Researcher: The target is a DUF4864 domain-containing protein from Rhodobacterales.

Target sequence: MRNLISARAFSLVVALALAGPAAAQQAEIAETIQRQMDAFLAEDEGAAFGFASPGIQGLFGTPENFGRMVRDGYPMVWSPGDVRFGKLAERGGLWVQNVYVSDAAGAPHLLEYTMEQIDGRWCIAGVRILEMPEAAV

Starting minibinder: DRKEKLFYYFMELIEQAVREGASEEELEEALERFSRIFGDVSVDELEDFFREQGYEDFEDFIEYLRRNQ

This is the structural model for those sequences.
Amino acid sequence: MRNLISARAFSLVVALALAGPAAAQQAEIAETIQRQMDAFLAEDEGAAFGFASPGIQGLFGTPENFGRMVRDGYPMVWSPGDVRFGKLAERGGLWVQNVYVSDAAGAPHLLEYTMEQIDGRWCIAGVRILEMPEAAV
Amino acid sequence: DRKEKLFYYFMELIEQAVREGASEEELEEALERFSRIFGDVSVDELEDFFREQGYEDFEDFIEYLRRNQ
Repeated sequence: MRNLISARAFSLVVALALAGPAAAQQAEIAETIQRQMDAFLAEDEGAAFGFASPGIQGLFGTPENFGRMVRDGYPMVWSPGDVRFGKLAERGGLWVQNVYVSDAAGAPHLLEYTMEQIDGRWCIAGVRILEMPEAAV
Repeated sequence: DRKEKLFYYFMELIEQAVREGASEEELEEALERFSRIFGDVSVDELEDFFREQGYEDFEDFIEYLRRNQ
């Protein structure tokens, strides 16, 4: 009776060894988003504004204008609870990152972050609220 | 309403830009850029908001602001 080796223990070691440019890129994008959310939680609008793209910075002009807009328009970004990063995809020369976030009341939201890399630094260039998938009954 | 707050903030941004001498081209770019940055706010929705405020469209709002500087 011959036994075949059917199980491969590639899970952790293979992921680390094969974590190439794409995995590092997603980690950098996720870190950028997390840092901006952390800055909002710290009420550091200047730091949060610093992660925004030049397009956002030019439109709002000041950290205070930007912060007020985020607080009123995107409260789940202003005061995020749990954060989980979903799919990353390239769209039209930009990267879009799905972000699952809970708000201050614990309600879940799905966000699509548009990301831009300028001079080797990742910036947040936009955000869109997506419909959460309907829960199975 | 979250979107309504965003619409009023956009109106405020445009009022400030007009006071600072922004060109019509710069103001039209701001409309499109705002909708790109906040992907759940469309140009059509912003135009509808200006109509609800009593203007024909965004261009009419800009003209009103410039007449009243």

Modeller: Every structure and binding outcome here comes from prediction rather than measurement.

Researcher: The first step makes K5→T and E12→Y in the binder's first helix. K5 rests against target D72, and E12 forms a salt bridge with target R68. Is affinity lost or gained?

Modeller: Predicted affinity falls sharply, and no reliable pose emerges. Tyrosine cannot supply the negative charge that pairs with R68, and threonine may be too short to reach D72. Either could be responsible.

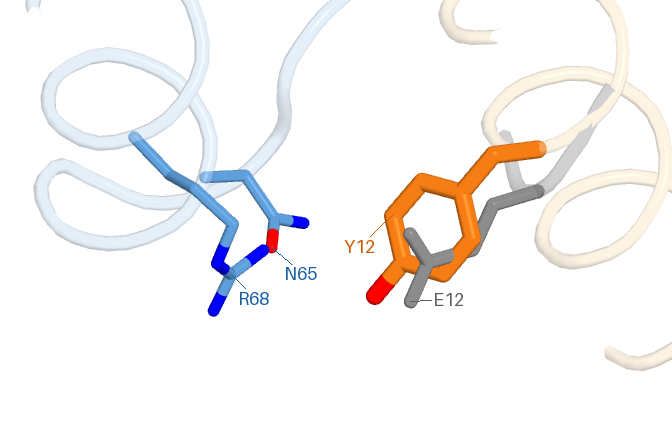
E12→Y near target N65 and R68, with the old side chain gray, the new one orange and target residues blue. Dashes in these pictures mark polar contacts in a single prediction; a bond that most other predictions lack is treated as absent in the text.

Researcher: Take R2→S with K5→N. Binder R2 hydrogen-bonds to the backbone of target G73 and lies against G73 and I129, while K5 meets D72. Is this a better binder than the parent, the best design so far?

Modeller: No, it is predicted to be far poorer, with no dependable placement. Both edits replace long, positive side chains with short, neutral ones, plausibly leaving that stretch of the target out of reach.

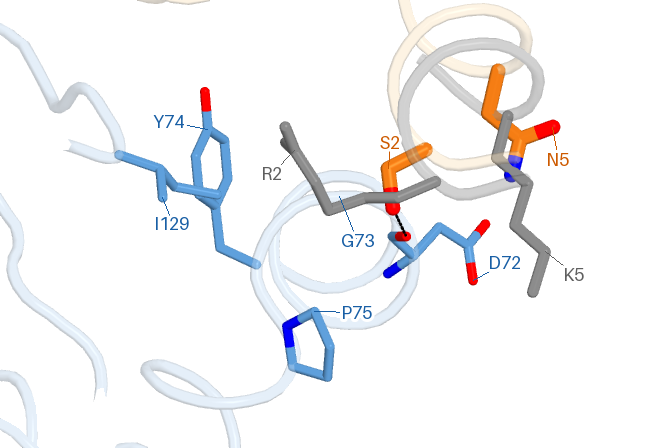
R2→S and K5→N beside target D72, G73, Y74 and I129.

Researcher: Are R2→K and D40→P likely to make it stickier? R2 has that bond to G73. D40, in a binder loop, hydrogen-bonds to target Y74 and touches Y74 and I129.

Modeller: No, it is expected to be much less sticky, and its pose is uncertain. Lysine keeps the charge but lacks arginine's flat guanidinium group. Proline removes the carboxylate and constrains the loop. Their effects can't be separated.

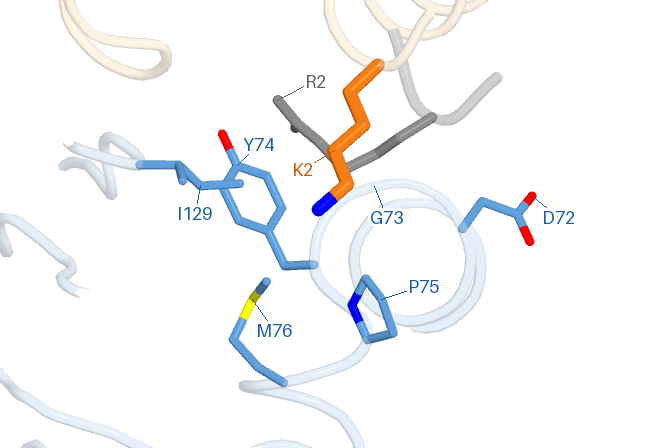
R2→K near target G73, Y74 and I129.

Researcher: Binder Y9 lies against target R68, M69 and D72, hydrogen-bonding to D72. F34, in the second helix, sits on target L59 and M69. Do Y9→F and F34→M favour binding?

Modeller: They disfavour it in the model. F9 contacts target F60, N65, R68 and M69 but no longer D72, while M34 only grazes L59. Thinner hydrophobic packing at 34 is a plausible cause, though the edit at 9 may contribute.

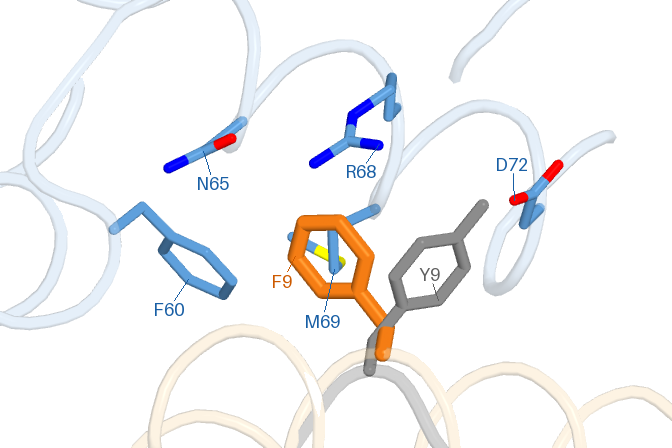
Y9→F among target F60, N65, R68, M69 and D72.

Researcher: Is binding gained or reduced with R36→E and F49→Y? These sit in the binder's second and third helices, and neither keeps steady contact with the target.

Modeller: Predicted binding is greatly reduced, with no convincing pose. The contacts don't explain this. The charge reversal or the added hydroxyl might disturb the binder's own fold, but that is conjecture.

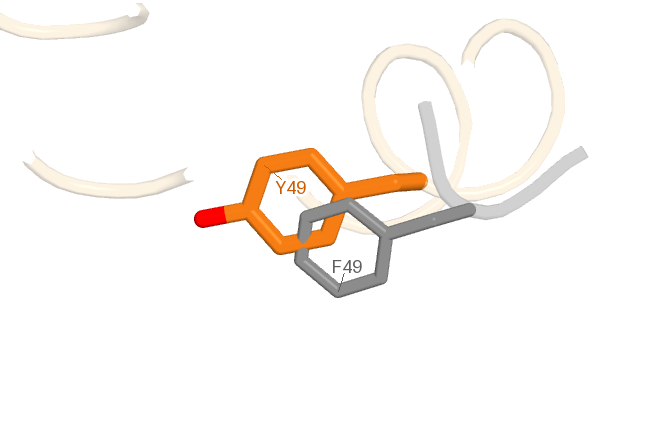
F49→Y with the variant laid onto the parent's pose, and no target residue near enough to draw.

Researcher: What does F34→K alone do to affinity? The binder's ring there lies on target L59 and M69.

Modeller: It brings a large predicted loss and leaves the complex unresolved. Those target side chains are greasy, so a lysine would probably have to shed water with no charged partner to compensate.

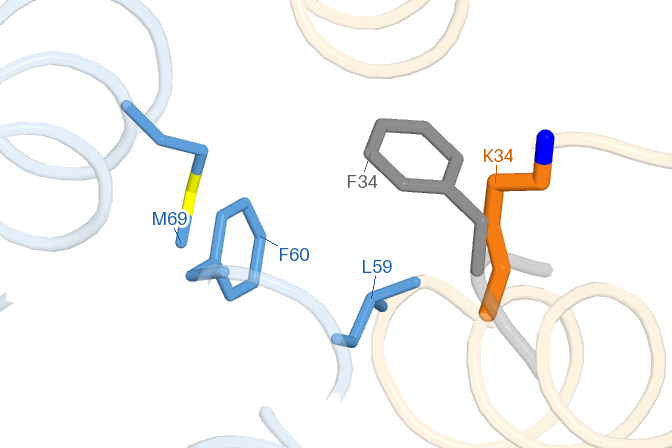
F34→K facing target L59, F60 and M69.

Researcher: Do R2→V and L6→M make a better binder? R2 reaches target G73 and I129, and L6, also in the first helix, nestles against target M69, G73 and Y74.

Modeller: No, a poorer one by prediction, with no trustworthy pose. Valine cannot make arginine's side-chain hydrogen bond. Methionine stays hydrophobic but is more flexible than leucine, and its share of the loss is unknown.

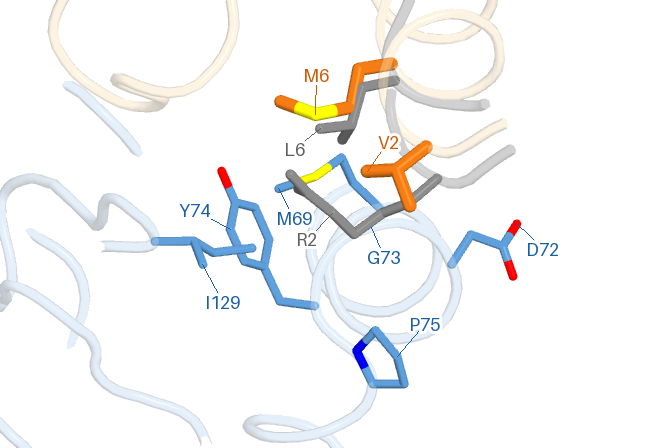
R2→V and L6→M near target M69, G73, Y74 and I129.

Researcher: Would L6→T with E12→T be stickier? L6 covers target M69, G73 and Y74, and E12 pairs with target R68.

Modeller: No, likely far less sticky, and the model can't settle on a placement. Threonine puts a hydroxyl into a largely nonpolar contact at 6 and removes the charge at 12. It also suits helices less well, so several explanations are open.

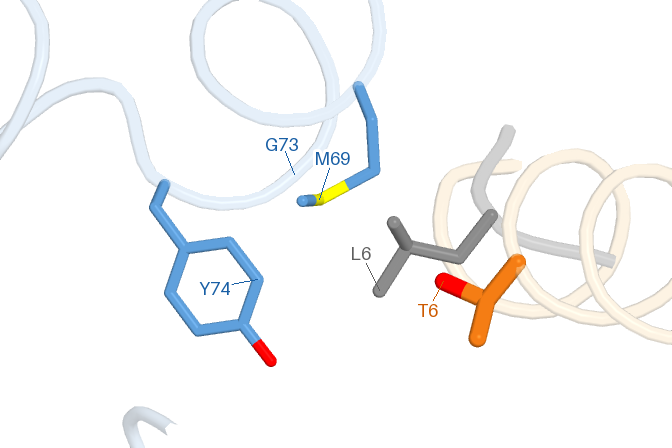
L6→T beside target M69, G73 and Y74.

Researcher: Consider K5→F and F34→Q, where K5 touches target D72 and F34 touches target L59 and M69. Is binding favoured?

Modeller: It is strongly disfavoured in the prediction, which yields no credible pose. Both look like chemical mismatches: a nonpolar ring beside an acid, and a polar amide against a hydrophobic patch.

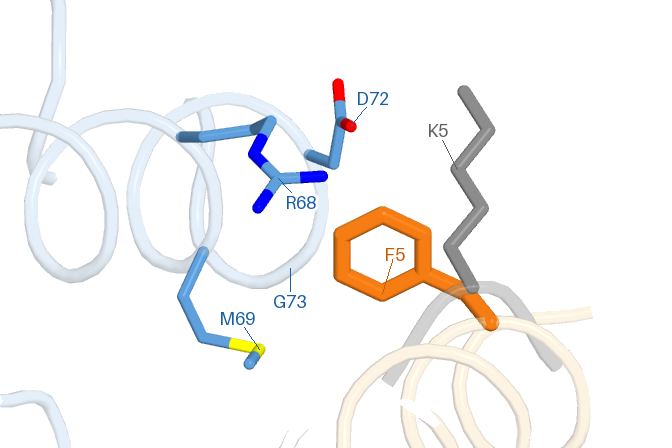
K5→F with the variant laid onto the parent's pose, near target R68, M69, D72 and G73.

Researcher: Is binding gained or reduced with D40→Q? The loop aspartate hydrogen-bonds to target Y74 and lies against Y74 and I129.

Modeller: Computed binding is much reduced, and no firm pose remains. Glutamine can hydrogen-bond too, but it is longer and neutral. I infer that the site depends on aspartate's short reach, its charge, or both.

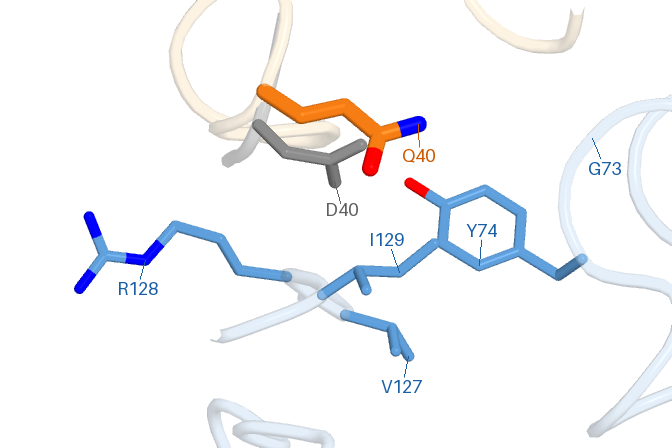
D40→Q near target Y74, V127, R128 and I129.

Researcher: How does affinity respond to K5→G and I37→L? K5 meets target D72. I37, in the second helix, leans on target I56 and L59, and its backbone hydrogen-bonds to that of target V127.

Modeller: A steep loss is predicted, without a reliable pose. Glycine removes the side chain facing D72 and tends to loosen helices. Leucine branches differently from isoleucine, which might upset the fit near the target's strand. Neither edit is isolated.

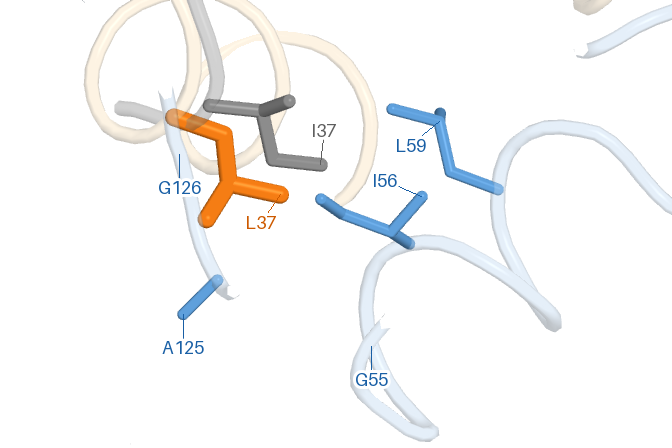
I37→L near target G55, I56, L59, A125 and G126.

Researcher: Is the version with L6→I and R33→Q a better binder? L6 touches target M69, G73 and Y74, and R33, in the second helix, rests on target G55.

Modeller: Yes, it is predicted to be better, and it becomes the parent. I6 keeps M69 and G73 but lets go of Y74, while Q33 hydrogen-bonds to the backbone of G55. Glycine leaves its backbone accessible, so that bond may help, though the gain belongs to the pair.

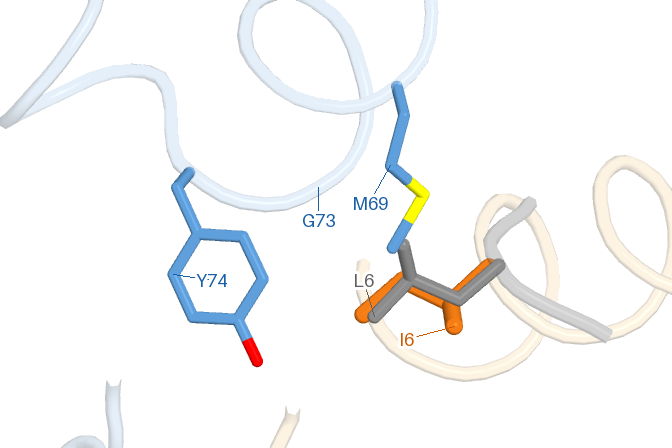
L6→I beside target M69, G73 and Y74.

Researcher: In this parent, loop residue F38 contacts target F60, M69, Y74 and V127. Is F38→L likely to make it stickier?

Modeller: Yes, the model expects it to be stickier, so the edit is carried forward. L38 touches only M69 and Y74. Binder Q33 picks up target L59, and F34 trades M69 for F60, while I6 loses M69 and L13 loses F60. The smaller side chain may let its neighbours settle better, but the contacts alone don't explain the gain.

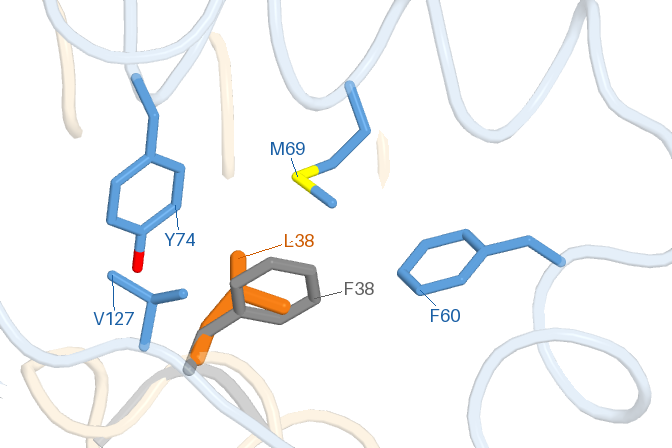
F38→L among target F60, M69, Y74 and V127.

Researcher: Binder Y9 now lies against target F60, R68 and M69 and hydrogen-bonds to the backbone of target N65. E52, in the third helix, has no lasting target contact. Do Y9→I and E52→S favour binding?

Modeller: They favour it in the prediction, giving a new parent. I9 sits on R68 and M69 without the hydrogen bond, and S52 stays clear of the target. Binder I6 regains M69, L13 moves from L59 to F60 and N65, and Q33 leaves L59. A compact hydrophobe may seat the first helix better, although S52 could contribute indirectly.

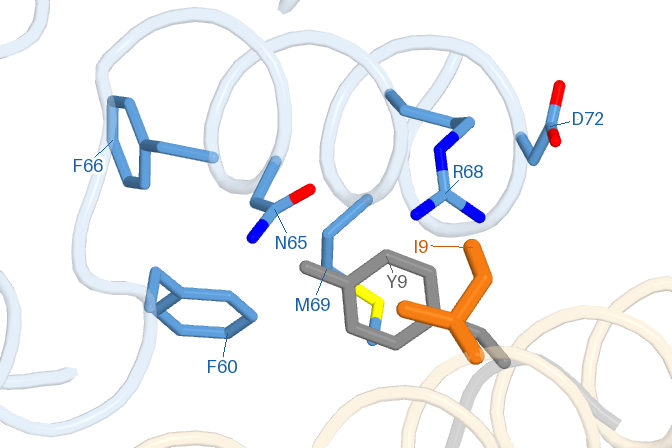
Y9→I near target F60, N65, R68, M69 and D72.

Researcher: Is binding gained or reduced with E56→R? This binder loop residue has no steady target contact.

Modeller: Neither; predicted binding is about the same, and the parent stays. R56 makes no steady contact either, which probably explains why the charge reversal matters so little.

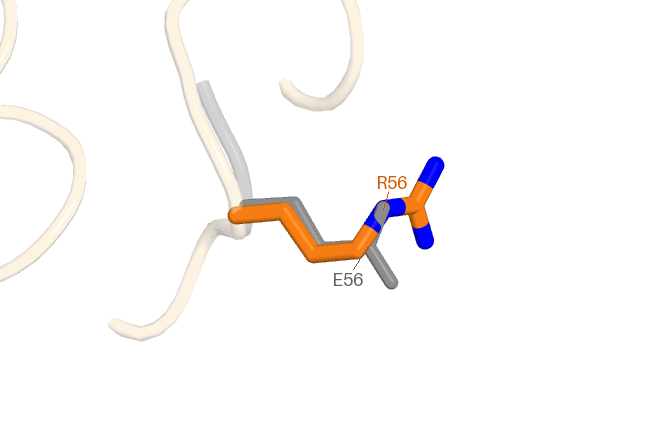
E56→R, with no target residue close enough to be drawn.

Researcher: Does I9→T lose or gain affinity? The binder's isoleucine rests on target R68 and M69.

Modeller: It loses predicted affinity. T9 keeps M69 but no longer reaches R68. Threonine is branched like isoleucine yet smaller and more polar, so it probably covers less of the methionine and of the arginine's hydrocarbon stem.

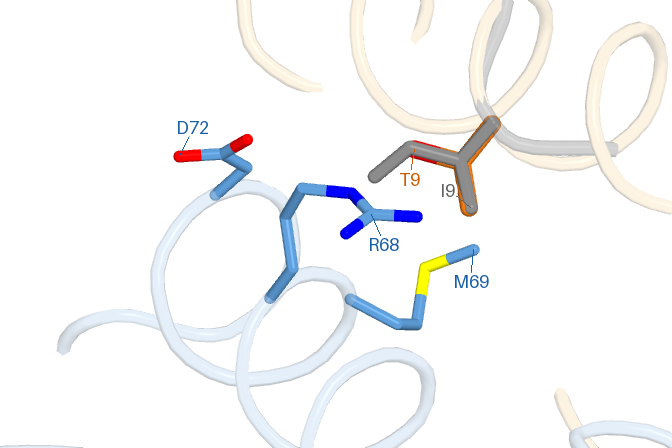
I9→T beside target R68, M69 and D72.

Researcher: Do F34→L and Q53→E give a better binder? F34 now spans target L59, F60 and M69, while Q53, in the third helix, has no regular target contact.

Modeller: No, the predicted binder is far poorer. L34 retains only L59, and E53 stays off the target. Binder I37 also loses L59, L38 loses M69, and G39 loses its backbone hydrogen bond to target V127. Leucine seems too small to replace the ring, though an effect of E53 can't be excluded.

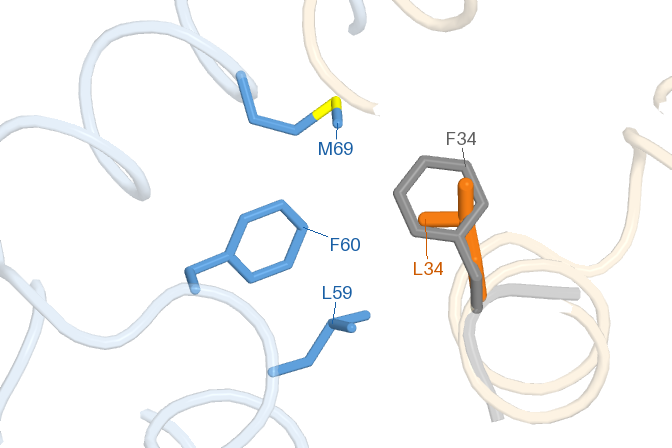
F34→L facing target L59, F60 and M69.

Researcher: Would R2→F make it stickier? The binder's arginine hydrogen-bonds to the backbone of target G73 and touches G73 and I129.

Modeller: No, it is modelled as much less sticky. F2 still touches G73, but the hydrogen bond and the I129 contact disappear, as does binder Q33's bond to G55. Arginine's reach and hydrogen bonding probably help position the whole binder.

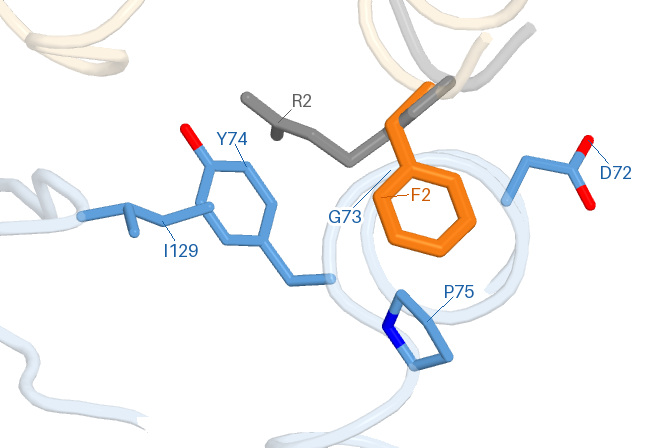
R2→F near target D72, G73, Y74 and I129.

Researcher: Which design is best overall?

Modeller: The one carrying L6→I, Y9→I, R33→Q, F38→L and E52→S. It is predicted to bind far better than the start, with a confidently modelled interface.

Final sequence: DRKEKIFYIFMELIEQAVREGASEEELEEALEQFSRILGDVSVDELEDFFRSQGYEDFEDFIEYLRRNQ

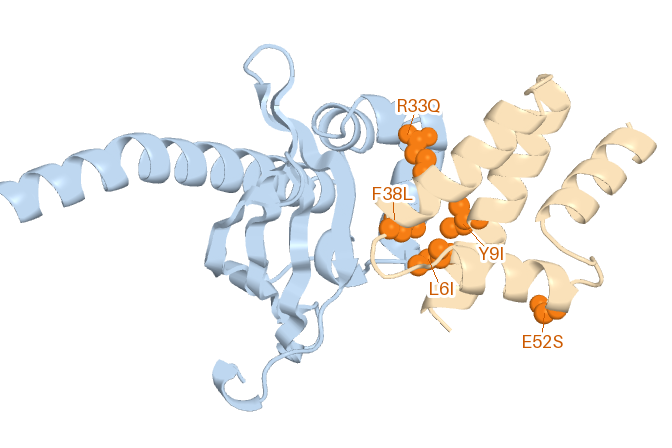
The final complex, with the target pale blue, the binder pale orange and side chains that differ from the start as orange spheres.

Researcher: What does this target want from a binder?

Modeller: The predictions favour a hydrophobic centre covering target I56, L59, F60, M69 and Y74. On the binder, that means phenylalanine at 34, with aliphatic side chains at I6, I9, L13, I37 and L38. Bigger isn't always preferred, since leucine outdoes phenylalanine at 38.

Around that centre, they favour arginine at 2 for the backbone of target G73, and aspartate at 40 for target Y74 and the backbone of I129. The backbones of binder I37 and G39 pair with target V127. The best design also places K5 by target D72, E12 by R68 and Q33 by G55, though those positions were only edited alongside others.

The predictions argue against charge at 34, and probably against polar or smaller residues there too. They also disfavour threonine at 9, glutamine at 40 and replacing R2. Away from the interface, reversing the charge at 56 is tolerated, but R36→E with F49→Y shows that lacking target contacts doesn't make positions safe to edit.